Substitutions in a minibinder against a flavodoxin domain-containing protein

The target was a flavodoxin domain-containing protein with the sequence: MSEIAIYFSGTGHNEKIAYEIASLKGIDIAKIEDSLKRNFFRDSFYALTKKNVPFKLSTELSTEHDKIYLLTPVWAGHLPAPVVSFLRKYSENLKNKIITLISVSGFGEKNAKIVDQIYKITGNKPQNFLFLKDSELESGEYKKKLETFLQIKEH

The starting minibinder had the sequence: SELARLQRKYRRMFPAFLRYVARIRDDPDAPDDIREAAAEVLRQAADPKLRRELRARYVAFGVDYHRDQQ

Computed backbone of the complex, before any changes:
Amino acid sequence: MSEIAIYFSGTGHNEKIAYEIASLKGIDIAKIEDSLKRNFFRDSFYALTKKNVPFKLSTELSTEHDKIYLLTPVWAGHLPAPVVSFLRKYSENLKNKIITLISVSGFGEKNAKIVDQIYKITGNKPQNFLFLKDSELESGEYKKKLETFLQIKEH
Amino acid sequence: SELARLQRKYRRMFPAFLRYVARIRDDPDAPDDIREAAAEVLRQAADPKLRRELRARYVAFGVDYHRDQQ
């Protein structure tokens, strides 16, 4: 069983957790890169209309990856447009994989909407999900939650 | 509070966002489906109830977007 961590993040917290998981488990990592120059009005338009945006995946998702750790912020209760675009493009590839969702956001809200959004796009519901707050990363409180969630013991 | 400050900022920017969307609607070089999506946003903004809902979603997006860029 081959695993990969796939993340979207501006400069911050979801990237940190993605690299921590990749390091702890010794697995591949891929970044969802927005191909266009960032513009708030443009990003707002695509988020609100749910239209696809161009993106690049820094490491290709292969048929050999059976388990996916997907890491993403939550924007107004929804997935960012680049993440939606990724899920749509790879929907057939993702249909039968084990998806673990991890999301760091400002309010850390449990958000069944993004789980349902992933299911609607891919036909595959995340098996496990963890919602963390930005403040928990800043304080370090997230570490025990993440360790327990991943079932990784400290030595 | 910082939340209230950000909400006011994005609320004030919402008319400019609608003008940006109108430019997409009117752009002959934009794909048909993108121009049609822009037209739908503006149609919703013409109804006071739908406009308030759209603005609320836009403001919430702006707050979360700002925090993610930190």

All structures and binding outcomes described here were predicted, with no measurements behind them.

The first mutant combined A37L, Y65T and D68L. In the starting design, which served as the parent, A37 lay against target T49 and K51, Y65 hydrogen-bonded to target R38 and D43 while touching F40 and W75, and D68 bonded to the backbone of target G10. The predicted effect was to weaken binding greatly. No reliable complex emerged, so the loss of these polar contacts was only a possible cause.

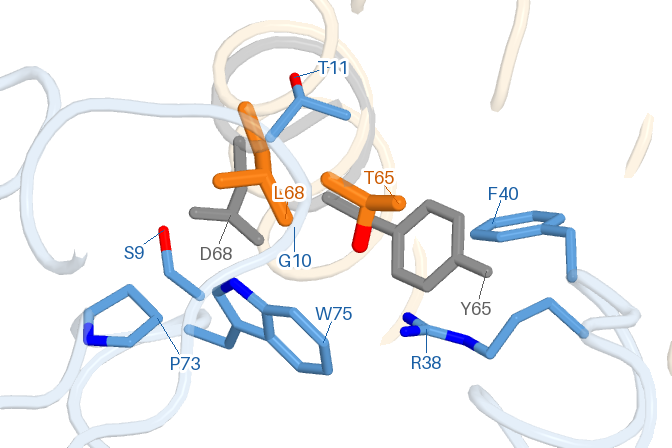
Binder Y65T and D68L, laid onto the parent's pose, with old side chains in gray, new ones in orange, and target residues including G10, R38, F40 and W75 in blue. Dashes in these pictures mark polar contacts in a single prediction; a bond that most other predictions lack is treated as absent in the text.

I34Q and D68F replaced an isoleucine that touched target F45, Y46 and K51, and the aspartate beside target G10 and P73. The pair left the design a far weaker binder in the prediction. Its placement on the target was uncertain. A polar amide may have suited the aromatic patch poorly, or the phenylalanine may have cost a useful hydrogen bond.

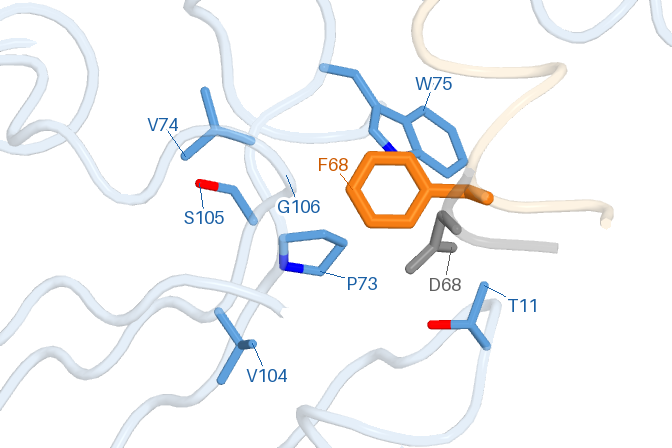
Binder D68F near target T11, P73, V74 and W75.

R57W and F61D altered the binder's third helix, where R57 touched target L48 and F61 lay among target F40, D43, S44, A47 and W75. The calculation suggested that this mutant might well bind much as before, and the parent was kept. W57 spread over target S44, A47, L48 and A76, while D61 hydrogen-bonded to target S44. The added ring may have compensated for the one removed a helical turn away.

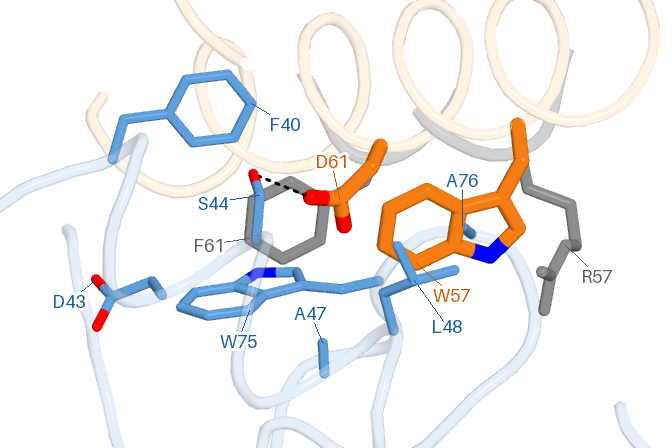
Binder R57W and F61D with target F40, S44, A47, L48 and A76.

The next mutant carried Y10H, F17H and Y65R. Y10 had rested on target F40, F17 on target F41, S44, F45 and L48, and Y65 among target R38, F40, D43 and W75. One would expect it to bind far more weakly than the parent. No dependable arrangement was found. Histidines are more polar than the rings they replaced, and R65 might have been repelled by target R38, but these effects could not be separated.

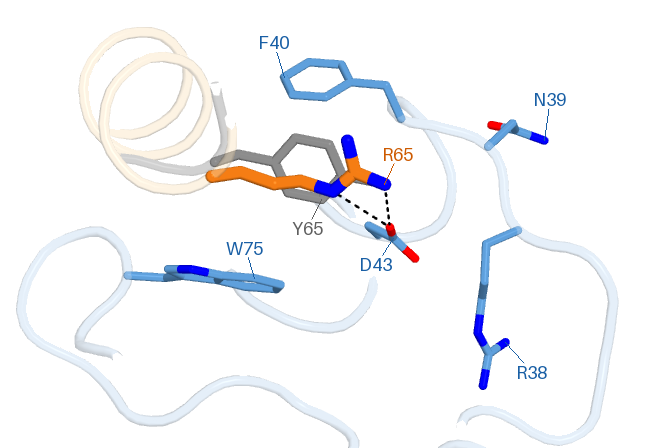
Binder Y65R with target R38, N39, F40, D43 and W75.

F17T and D64Q changed the same phenylalanine and an aspartate that touched target W75 and bonded to the backbone of target A76. The modelled grip loosened sharply, and the new contacts could not be assigned. Both mutants lacking F17 thus fared badly, consistent with a need for a large nonpolar side chain there, although neither changed it alone.

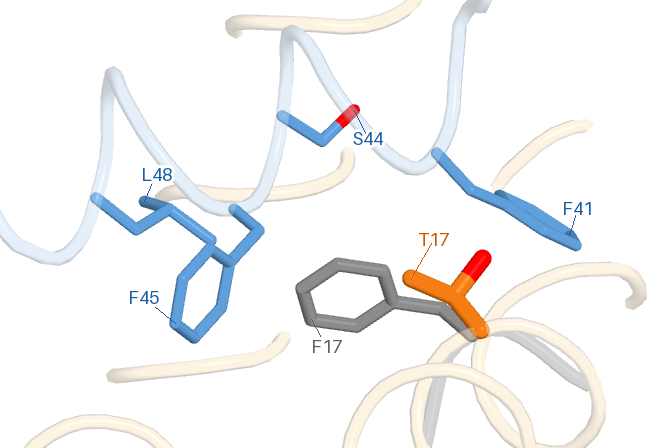
Binder F17T, laid onto the parent's pose, with target F41, S44, F45 and L48.

A16S added a hydroxyl to a first-helix residue that touched target F41. The computed change in binding was essentially nil, and the substitution was not retained. S16 still met target F41, suggesting that either small side chain could serve.

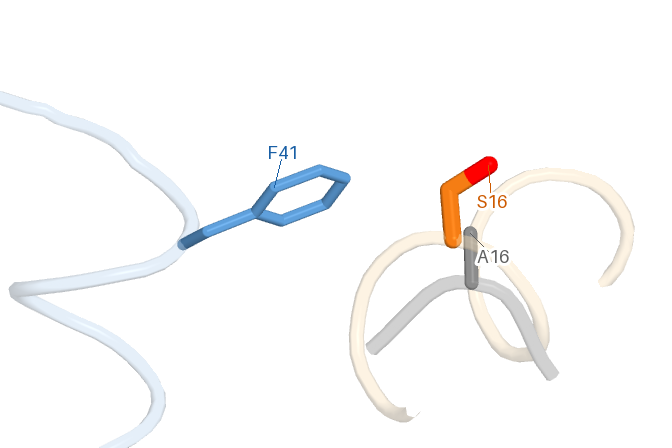
Binder A16S beside target F41.

I34W enlarged the second-helix residue lying against target F45, Y46 and K51. Its predicted effect was to weaken binding. W34 kept only the contact with target Y46, and the distant bond from binder Y65 to target R38 disappeared. The compact isoleucine probably fitted this spot better than a broad indole ring, and it stayed.

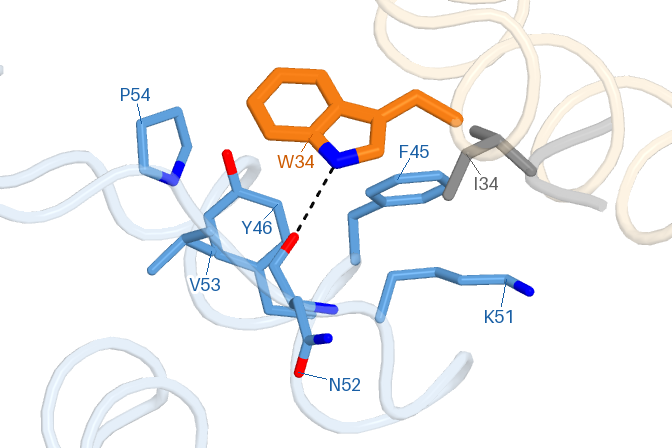
Binder I34W with target F45, Y46, K51 and neighboring residues.

M13F, A37M and D64V changed one residue in each helix. M13 had touched target F40 and F41, A37 target T49 and K51, and D64 target W75 and A76. Together they left a design predicted to be a much weaker binder, with no well-defined position on the target. Valine could not supply the aspartate's side-chain hydrogen bond, and the larger residues at 13 and 37 may have caused crowding.

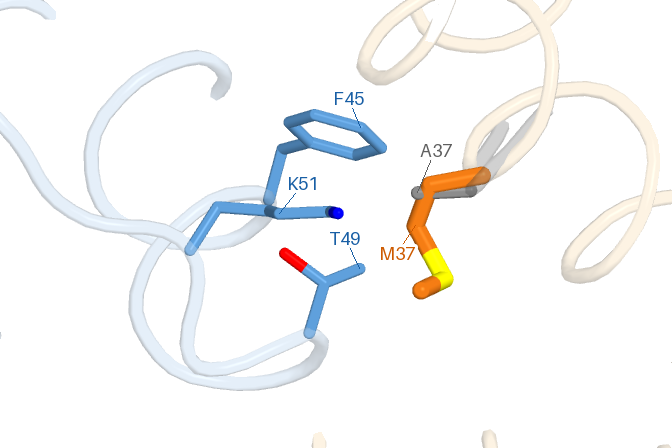
Binder A37M with target F45, T49 and K51.

In the mutant L3V, Y58H and D68N, the original L3 had no consistent partner, Y58 touched target F40, S44 and L48, and D68 met target G10 and P73. By the prediction, this design might well bind less avidly, so the parent remained. H58 kept target F40 and hydrogen-bonded to S44 but lost L48, while N68 exchanged the aspartate's contacts for target W75. Reduced nonpolar packing at 58 or the rearrangement at 68 could have been responsible.

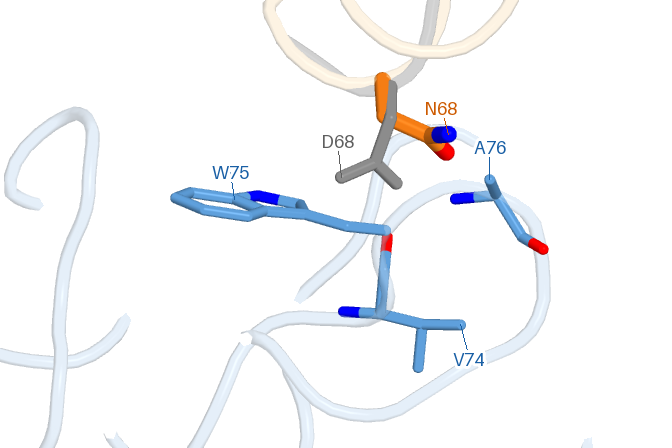
Binder D68N near target V74, W75 and A76, with the parent laid onto the mutant's pose.

V63P placed a proline in the third helix, where the valine had made no lasting contact with the target. This mutant would be expected to bind more tightly, and it became the parent. P63 lay against target F107. Binder R67 also reached that ring and bonded to the backbone of target G106, while the backbones of binder D68 and target T11 formed a hydrogen bond. In exchange, binder Y58 left target L48 and binder Y65 left target R38. Proline usually disrupts helices, but here it may have adjusted the helix end toward the target loop bearing F107.

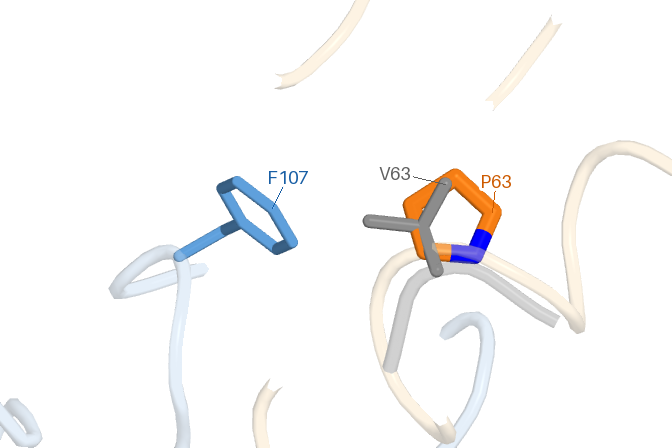
Binder V63P beside target F107.

D64E and R67Q were made in this new parent. D64 touched target W75 and F107 and bonded to the A76 backbone, while R67 engaged target G106 and F107. The predicted grip loosened greatly. E64 preserved the aspartate's contacts and added a bond to the backbone of target G77, whereas Q67 stayed against the loop without the bond to target G106. The longer acid or the lost positive charge may have been costly, but the contacts hardly explained so large a decline.

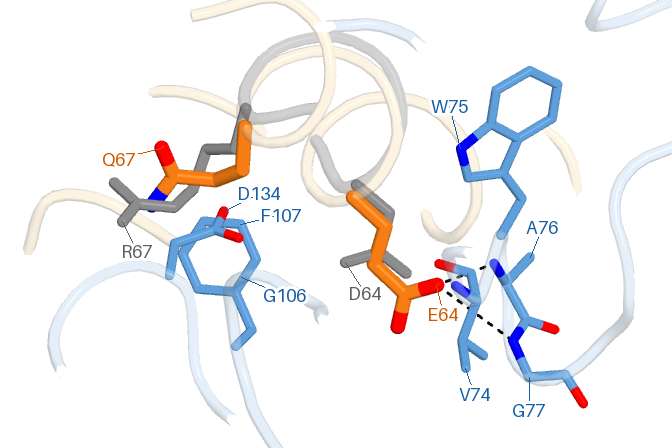
Binder D64E and R67Q with target W75, A76, G77, G106, F107 and D134.

R55M, Y58F and F61L all fell in the third helix. R55 had no regular target partner, Y58 touched target F40 and S44, and F61 touched target F40, D43, S44, A47 and W75. The computed change in binding was a large decrease. F58 added target F41, L61 traded target D43 for L48 and A76, and binder D68 gained a salt bridge to target R38. However, binder P63 left target F107, and binder Y65 and R67 lost their bonds to target D43 and G106, respectively. These indirect losses may have outweighed the gains.

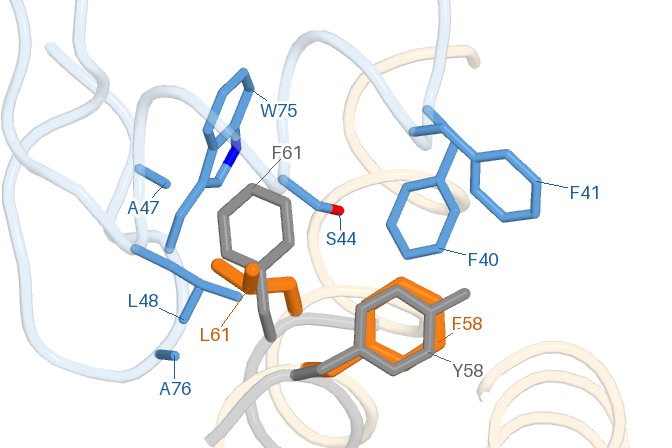
Binder Y58F and F61L with target F40, F41, S44, L48 and W75.

Y58F alone removed the hydroxyl from the ring lying against target F40 and S44. What this did to predicted binding was weaken it, and the parent was unchanged. F58 again added target F41, while binder L3 lost a contact it had acquired with target F107. That distant loss offered at best a tentative explanation.

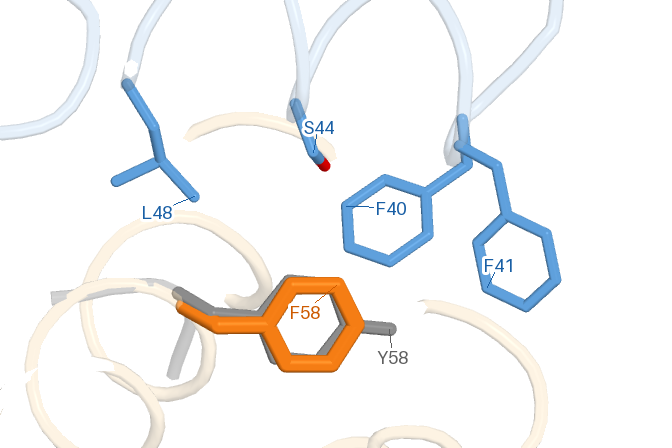
Binder Y58F with target F40, F41, S44 and L48.

Y58F and F61L, at the positions facing target F40 and S44, were then combined with Q69N, which shortened a side chain touching target R38. This set left the design a stronger predicted binder, and all three were carried forward. F58 added target F41, L61 traded target D43 for L48, and N69 only grazed target G10, T11 and R38. Binder L6 reached target F107, and binder D64 and Y65 gained bonds to the backbones of target F107 and N39, respectively. Bonds from binder R67 to target G106 and from binder D68 to target G10 were lost.

Unlike the mutant containing R55M, this one kept binder P63 on target F107 and binder Y65 bonded to target D43, which may have mattered. The same pair at 58 and 61 had given opposite outcomes in different company, so it could not be called favorable in itself.

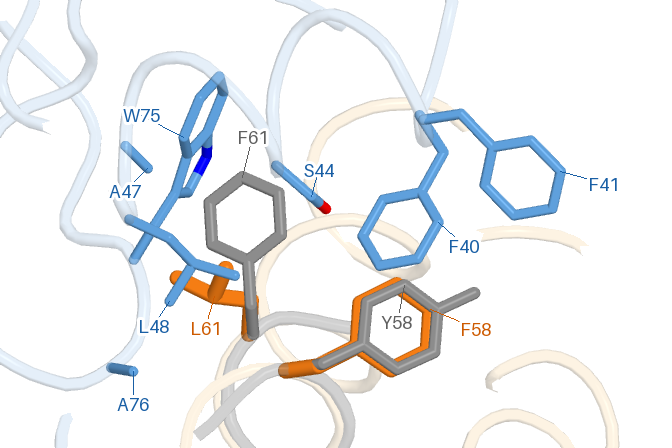
Binder Y58F and F61L among target F40, F41, S44, A47, L48 and W75.

Y10L and L61I replaced a tyrosine on target F40 and a leucine touching target F40, S44, A47, L48 and W75. The model suggested that the mutant might well bind less avidly, and it was set aside. L10 still met target F40, but I61 reached only target S44 and L48, and binder L3, L6 and P63 all left target F107. Isoleucine branches closer to the backbone than leucine or phenylalanine and may have spanned this site less well.

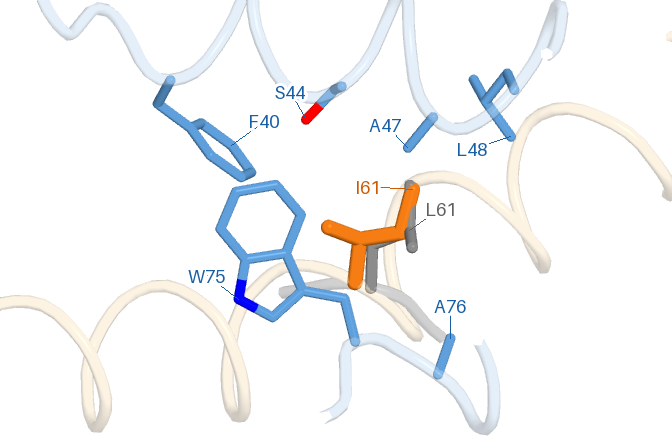
Binder L61I with target F40, S44, A47, L48 and W75.

L6V, V21M and V41R came together. L6 had touched target F107, V21 had touched target F45, and V41 had only brushed target F45 and T49. One would expect about as tight a complex as with the parent, which was retained. M21 kept target F45, and R41 touched target T49 and bonded to the L48 backbone. Binder positions 3, 6 and 63 lost target F107, and binder I34 lost target Y46, so gains and losses may have cancelled.

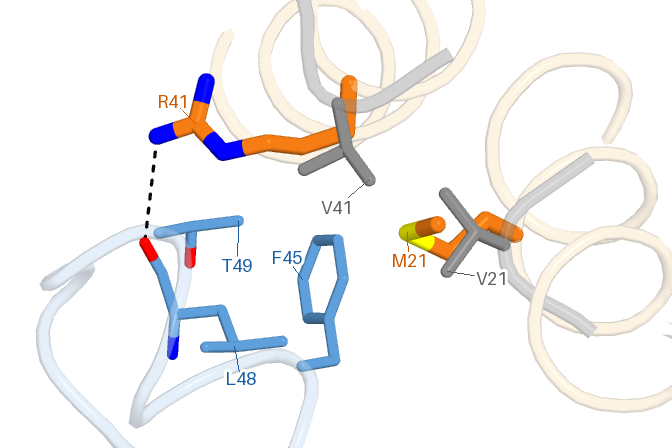
Binder V21M and V41R with target F45, L48 and T49.

D33G and E53R removed two acidic side chains. D33, in the second helix, lay at the fringe of target K51, and E53, in the third, had no persistent target contact. The predicted change in binding was an increase, and both were kept. G33 remained marginal and R53 found no steady partner, so direct contacts did not explain the gain. Altered overall charge or helix conformation may have contributed.

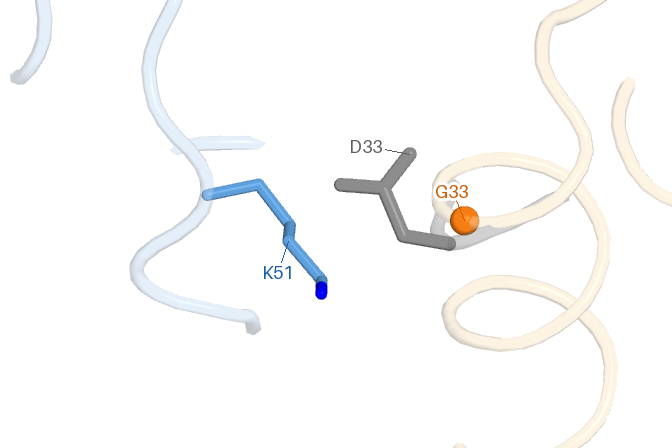
Binder D33G near target K51.

This mutant was the best design overall and was predicted to bind far better than the starting one. It carried D33G, E53R, Y58F, F61L, V63P and Q69N, giving the sequence: SELARLQRKYRRMFPAFLRYVARIRDDPDAPDGIREAAAEVLRQAADPKLRRRLRARFVALGPDYHRDNQ

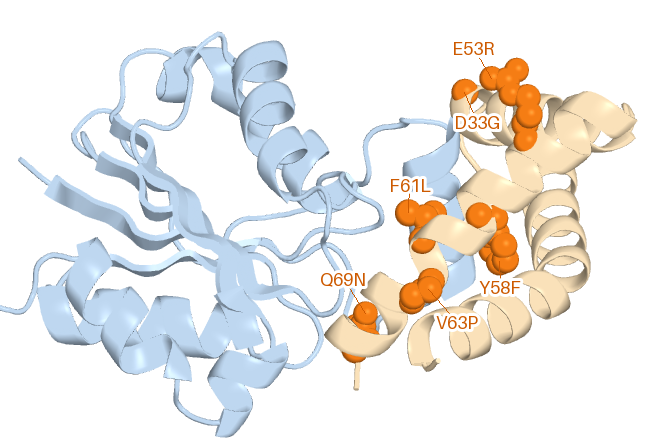
The final complex, with the target in pale blue, the binder in pale orange, and side chains that differ from the start as orange spheres.

The predictions favored a binder that covered the target's helical F40, F41, F45 and L48 with a largely nonpolar face. On the binder, this meant a large hydrophobic ring at 17, supported by Y10, M13, Y20, V21 and I24, and a compact aliphatic residue at 34. Alanine and serine served alike at 16. Phenylalanine at 58 and leucine at 61 were favored only alongside N69.

Against the target's loops, the favored binder set P63, L3 and L6 on target F107 and supplied well-placed polar groups. In the final model, binder D64 bonded to the backbones of target A76, F107 and G108, binder Y65 bonded to target D43 while lying against F40 and W75, binder R67 formed a salt bridge with target D134, and the backbone of binder D68 held target T11.

The predictions argued most directly against tryptophan at binder position 34 and against Y58F alone. They also disfavored mutants that replaced binder F17, D64, Y65, R67 or D68, enlarged A37, or put isoleucine at 61, although each of those warnings rested on substitutions made in combination.